Scientist: The target is a nucleotidyl transferase from unclassified Krylovirinae: MRWHVFKEAEQLNIHREKAGKDINDVLSCARDAVFTTGASVAVVGGAARDMALGGAPRDIDLMICPKNEDDVYVLLSALDIYLGYKITADYRYDEDTGRMQNHATGADPYAIMVQDDRILRVVKLACPGSLDVDVLVSSNSTIRDAVERFDYNINMFIIRRHTTAPLYIGTTVGVLQRNLQATITADRSNHIERIATAYNWSI

The starting design is a 78-residue minibinder: MEEELEKELKEEIEKAKTNKEVLKLLKKYSKKYPEEDFDHALNIISYHIIKEGGDLKLAKLVFYYDPNVDEEKYEPFL

Modelled complex:
């Protein structure tokens, strides 16, 4: 075995261990913040997918299905106070246009993720030395309902506790399937097909 | 089906006389239902326990219950 191949596998394991620790810290903090509120929180989307499929996520998608007006504020405050996460961007659904704010820099949360009018807000957070966190605020009553609306089955993974393996709620493993109810750009489709190929899912 | 799980489990928890009995119910129901449905039910039930003036120790047991953790972890809540 060549030392370059060994080094690449070792680096992936290091990144996965770091990501797992960051996910655990963020999720534990979020669950404590929503205790007694009725809100639901989970790590979803790309982060949950990558952990499940043997990759290393570059950021953490944290979904909240709030019960009360203050739930998002309480969550964001807890991430700041206990973990040091600071807000770097705050995208809100605009009912007049039906779109999230889209910036000329090409940073559109929907360009990489599910375009979904049930995602009311995306708050981007950063903490030095830790993976960035995207807080997705969903109007769905449950995390499962929100994840079932995702554009591709490969993204239908949920992590709700660090002691629990990522849960897949899609219908088929290993075959990429589009959710026909989702509106998908060509850039998004190409991005997900590259991910599916990297994880050896049939297109 | 999700609403039926929540209602049934909540009613069984209300009938229980001890938190030890509740722990047994949680384990039983964790095996009967899809994991995400069960976890959602725990979240909502724990919320209602607090809103209805119930015991904080019981609410914590319900909210934090994890079927993949040894039952000894829950001794402080019993």

How does it sit on the target?

Colleague: Mainly through helices 3 and 4. The binder's Leu56, Ala59, Lys60, Phe63 and Tyr64 gather around the target's Phe35, while helix 3 lies along the adjoining stretch of loop. Acidic binder residues meet the target's Arg144, Arg160 and Arg161. These structures, and every change in binding, come from computation rather than experiment.

Scientist: Does Y47N hurt binding?

Colleague: Yes, it is predicted to. Tyr47, on binder helix 3, rests against the target's Thr37, Gly38 and Lys67. The smaller asparagine keeps only Gly38, so lost packing probably explains the drop. The starting design remains the template.

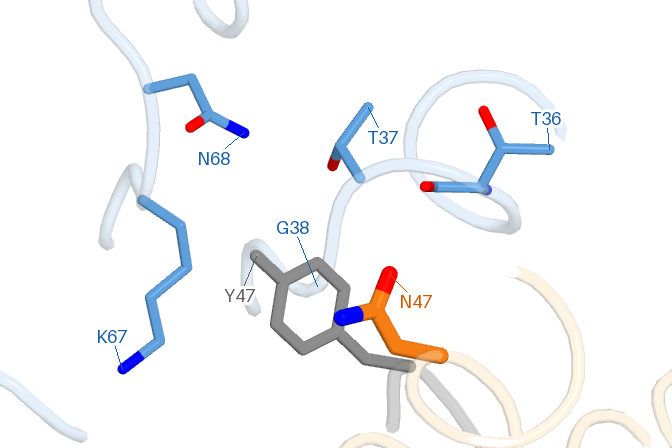
Y47N near target Thr37, Gly38 and Lys67, with the old side chain gray, the new one orange and target residues blue. These views use one predicted model apiece and draw its polar contacts as dashes; the description keeps to bonds found in a majority of the models.

Scientist: How does Y47K change affinity?

Colleague: It is predicted to lower it sharply. The mutant has no reliable placement on the target, so its contacts are unknown. A flexible, positive lysine may be a poor substitute for a ring beside the target's Lys67.

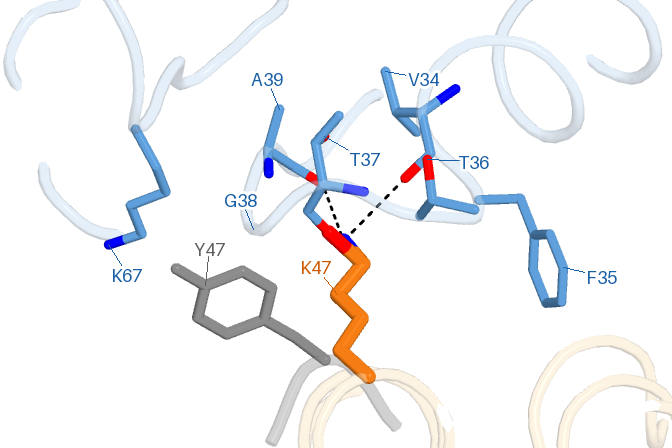
Y47K near target Thr37, Gly38 and Lys67.

Scientist: With D37Q+I44M, would the binder hold on more firmly?

Colleague: No, about as firmly as before, by prediction. On helix 3, neutral Gln37 gives up the aspartate's salt bridge to the target's Arg144, which suggests that bridge is dispensable. Methionine grazes target Gly38, as isoleucine does, and also Lys67. Neither mutation is kept.

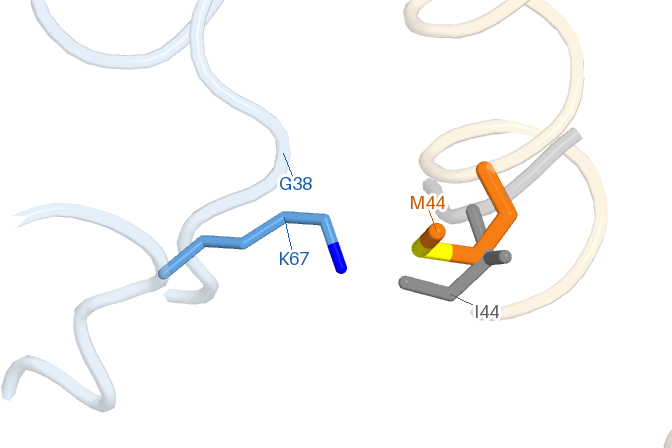
I44M beside target Gly38 and Lys67.

Scientist: Is I50H+D66L a gain, a loss or neutral?

Colleague: A large predicted loss. In the template, binder Ile50 leans on target Thr36, while Asp66, in a binder loop, lies against target Arg161 and hydrogen-bonds to Thr163. The mutant's position is uncertain, and this pair alone cannot show which mutation is responsible.

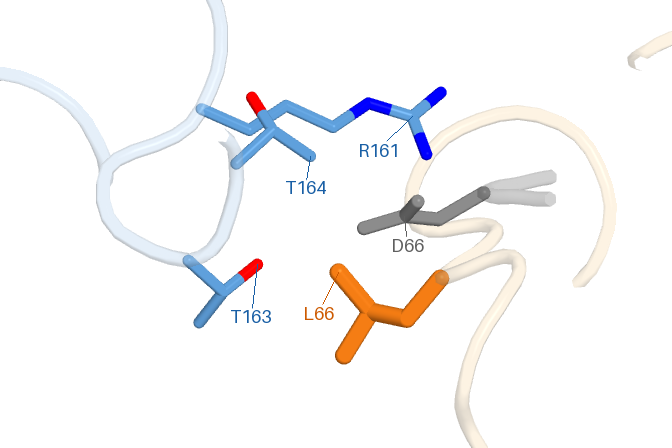
D66L beside target Arg161, Thr163 and Thr164.

Scientist: Does E2Q+D66G hurt binding?

Colleague: Yes, modelled binding weakens. Gln2, on binder helix 1, loses the salt bridge to target Arg144. Glycine loses the hydrogen bond to target Thr163 and only brushes Arg161. Binder Glu36 and Tyr64 pick up contacts with target Arg160 and Arg161 respectively, apparently too little to compensate.

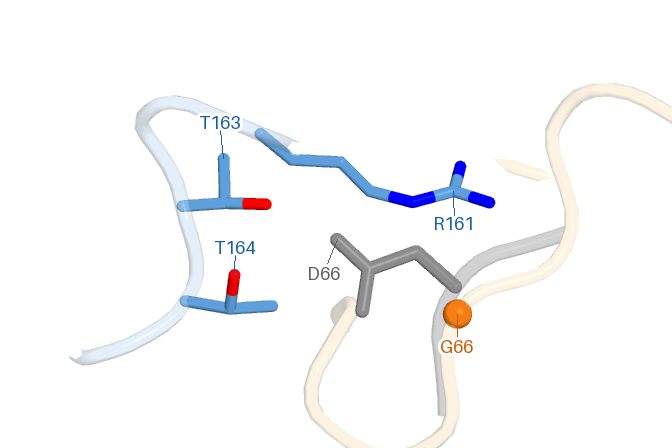
D66G beside target Arg161, Thr163 and Thr164.

Scientist: What does H40Y+N43T do to affinity?

Colleague: It is predicted to raise it, and this mutant becomes the template. On helix 3, tyrosine sits against target Thr142 as histidine does, perhaps with a broader face. Threonine trades asparagine's hydrogen bonds, to target Ser40 and the backbone of Gly38 and Ala39, for packing against Gly38. The contacts don't clearly explain the gain, and neither mutation can be credited alone.

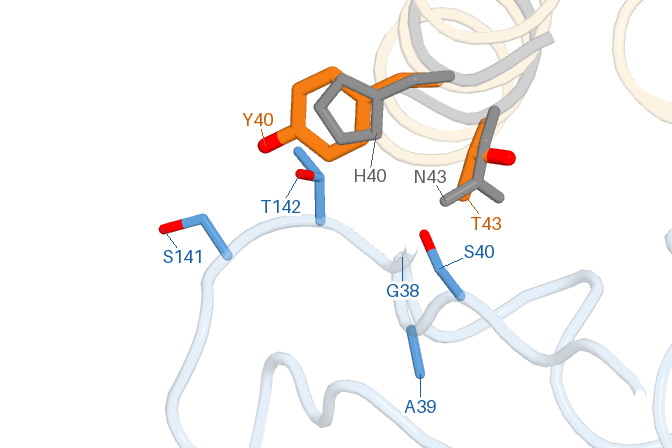
H40Y+N43T near target Gly38, Ala39, Ser40 and Thr142.

Scientist: Would D39L+A59S give a firmer hold?

Colleague: No, a far weaker one is predicted, with no dependable bound arrangement. Leucine removes the charge that pairs binder Asp39 with target Arg160 and Arg161, while serine puts a polar group where binder Ala59 meets target Phe35. Either could be costly.

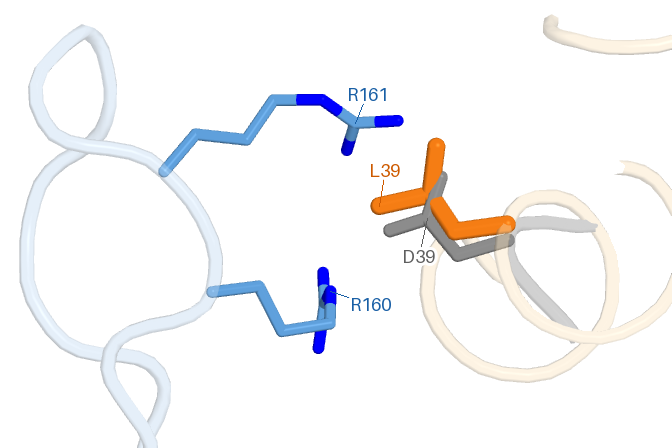
D39L laid onto the earlier design's pose, beside target Arg160 and Arg161.

Scientist: How would you label D66L alone: gain, loss or neutral?

Colleague: A loss, and a large one in the prediction. Again the binder cannot be placed with confidence, but here one mutation suffices. Leucine's side chain can neither hydrogen-bond to target Thr163 nor complement the charge of Arg161, so this spot seems to prefer a polar, acidic residue.

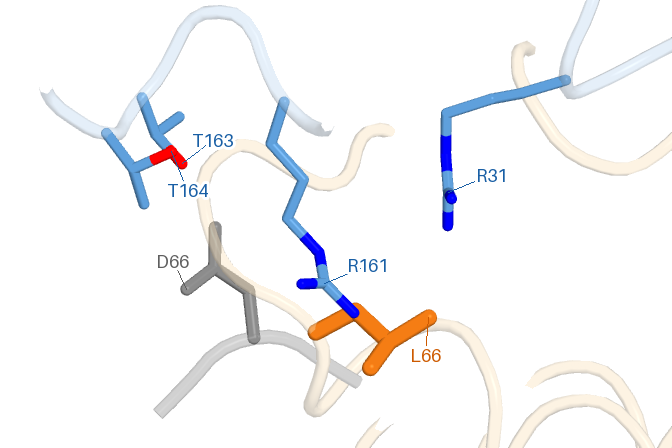
D66L laid onto the earlier design's pose, near target Arg31, Arg161 and Thr163.

Scientist: Does D39E hurt binding?

Colleague: No, computed binding is essentially unchanged. The longer glutamate keeps the salt bridge to target Arg161 and still lies against Arg160, though without that bridge. Retaining the charge may be enough. The template keeps aspartate.

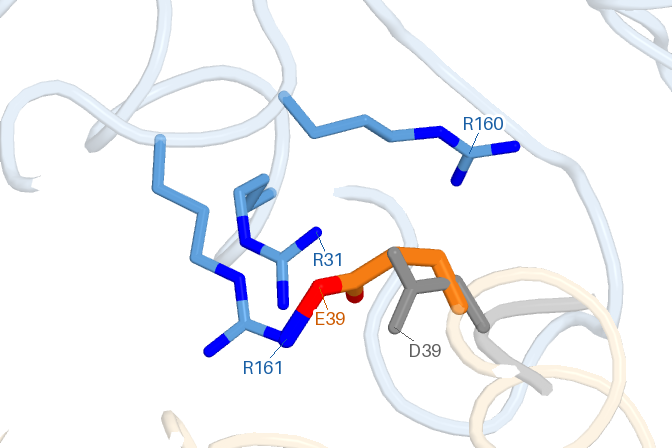
D39E among target Arg31, Arg160 and Arg161.

Scientist: How does E36M change affinity?

Colleague: It is expected to raise it. The template's Glu36, on helix 3, contacts target Arg144, Ile158 and Arg160, forming a salt bridge with the last. Methionine gives up that bridge and nestles among target Ile143, Arg144, Ile158 and Leu167. This largely hydrophobic patch probably suits a flexible, nonpolar chain better than a carboxylate. Binder Tyr64 also gains a backbone hydrogen bond to target Arg161. E36M joins the template.

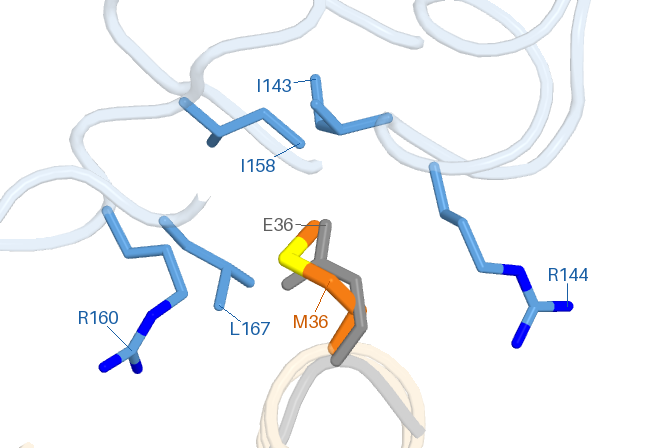
E36M among target Ile143, Arg144, Ile158, Arg160 and Leu167.

Scientist: With E2I+I44M, would the binder grip more tightly?

Colleague: No, the predicted grip is about the same. Binder Ile2 loses the salt bridge to target Arg144 and merely skims Thr142, while binder Met44 makes fuller contact with target Lys67. The effects may cancel, or both may be small. The template stays as it is.

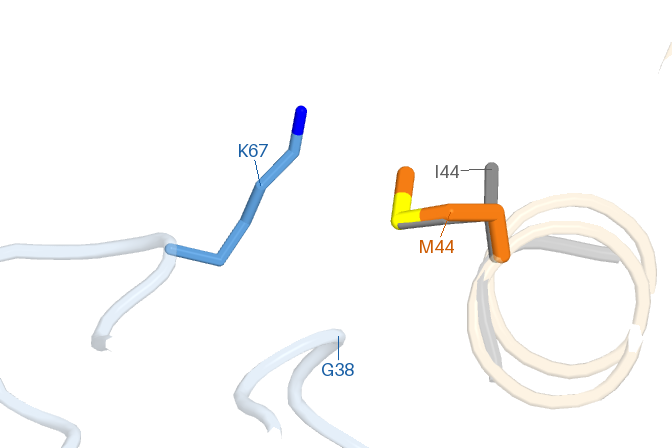
I44M beside target Gly38 and Lys67.

Scientist: Gain, loss or neutral for M36Y+Y40L?

Colleague: A large computed loss. Binder Tyr36 hydrogen-bonds to the backbone of target Arg144 and touches Arg160 and Leu167, but loses Ile143 and Ile158. Binder Leu40 hardly reaches target Ser40 and Thr142. A rigid ring may fit the hydrophobic patch poorly, and leucine may cover Thr142 too little, but the two effects can't be separated.

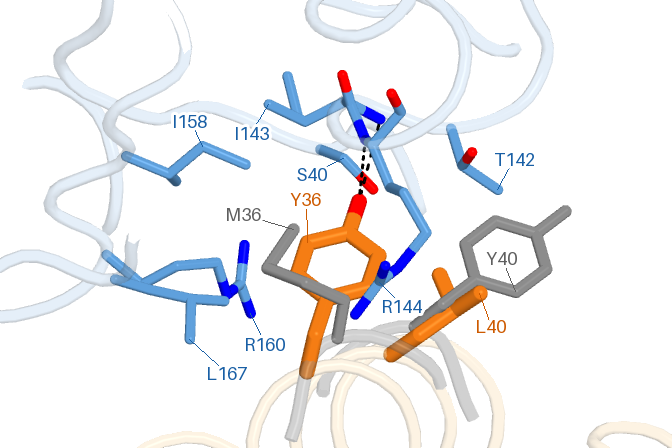
M36Y+Y40L near target Thr142, Ile143, Arg144, Ile158 and Leu167.

Scientist: Does Y47T hurt binding?

Colleague: Yes, severely, according to the prediction. Threonine contacts target Gly38 and hydrogen-bonds to its backbone, but loses Thr37 and Lys67. Together with asparagine and lysine, it suggests that the reach and broad surface of the tyrosine ring matter here.

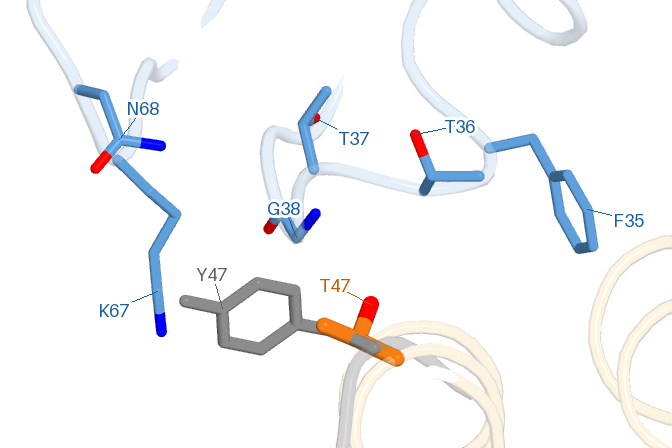
Y47T near target Thr37, Gly38 and Lys67.

Scientist: How does Y64F affect affinity?

Colleague: Predicted affinity falls steeply. The ring, on helix 4, still meets target Phe35, but without the hydroxyl there is no hydrogen bond to target Asp32. The backbone bond to target Arg161 also goes, as does binder Met36's contact with target Ile143. The hydroxyl may help seat the wider interface.

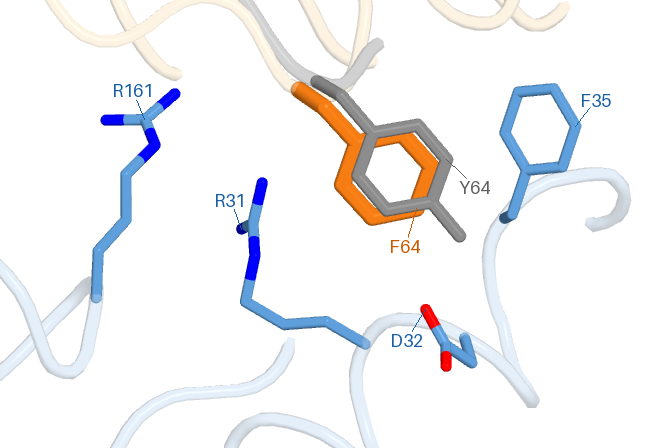
Y64F near target Arg31, Asp32, Phe35 and Arg161.

Scientist: Would the binder hold on more firmly with D39E+N68Q?

Colleague: Yes, more firmly as modelled, and both mutations are kept. Binder Glu39 forms salt bridges with target Arg31 as well as Arg160 and Arg161. In the binder's loop, Asn68 just grazes target Thr164, and glutamine adds light touches on Arg160 and Ala165. Binder Asp66 exchanges packing against target Arg161 for a salt bridge to Arg160. Since D39E alone is neutral on an earlier template, the gain may depend on binder Gln68 or Met36.

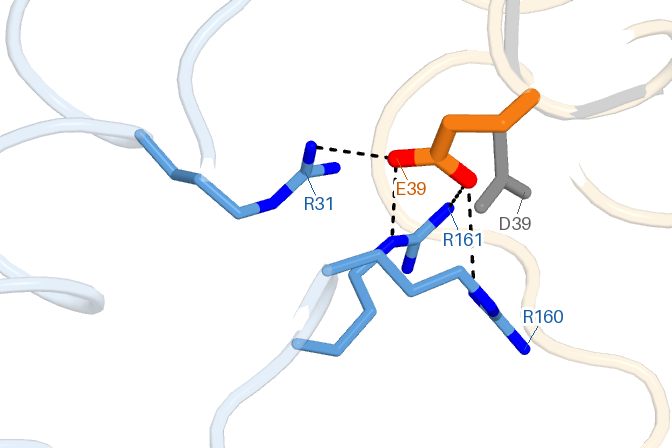
D39E among target Arg31, Arg160 and Arg161.

Scientist: Which design comes out best overall?

Colleague: The one carrying E36M+D39E+H40Y+N43T+N68Q, which has a confidently modelled interface and is predicted to bind far better than the start: MEEELEKELKEEIEKAKTNKEVLKLLKKYSKKYPEMDFEYALTIISYHIIKEGGDLKLAKLVFYYDPQVDEEKYEPFL

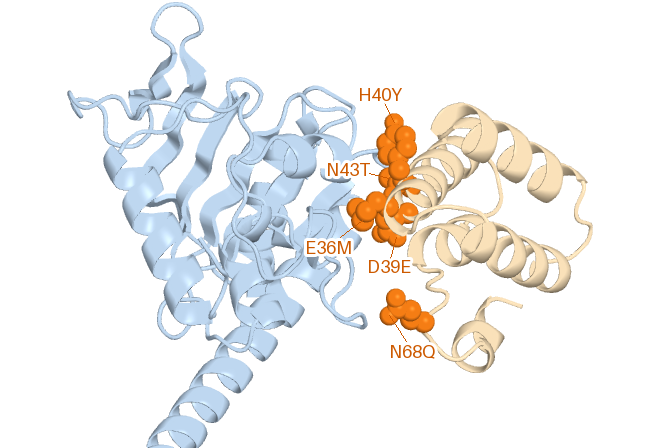
The final complex, with the target pale blue, the binder pale orange and side chains that differ from the start as orange spheres.

Scientist: So what does this target want from a binder?

Colleague: The predictions favor tyrosine at binder position 47, lying across target Thr37, Gly38 and Lys67, and at position 64, where the ring joins the cluster around target Phe35 and the hydroxyl reaches Asp32. They favor acidic side chains at binder positions 39 and 66, facing the target's Arg31, Arg160, Arg161 and Thr163, and a flexible hydrophobic methionine at 36 for target Ile143, Ile158 and Leu167. Binder Tyr40 and Thr43 are favored as a pair, as are Glu39 and Gln68. Binder positions 2, 37 and 44 look more tolerant, though they change only in paired mutations.

The changes to avoid, on these predictions, are a small polar residue or lysine at binder position 47, loss of the hydroxyl at 64, and leucine at 66. The pairs E2Q+D66G, D39L+A59S and M36Y+Y40L are also disfavored, though the blame within each is unresolved.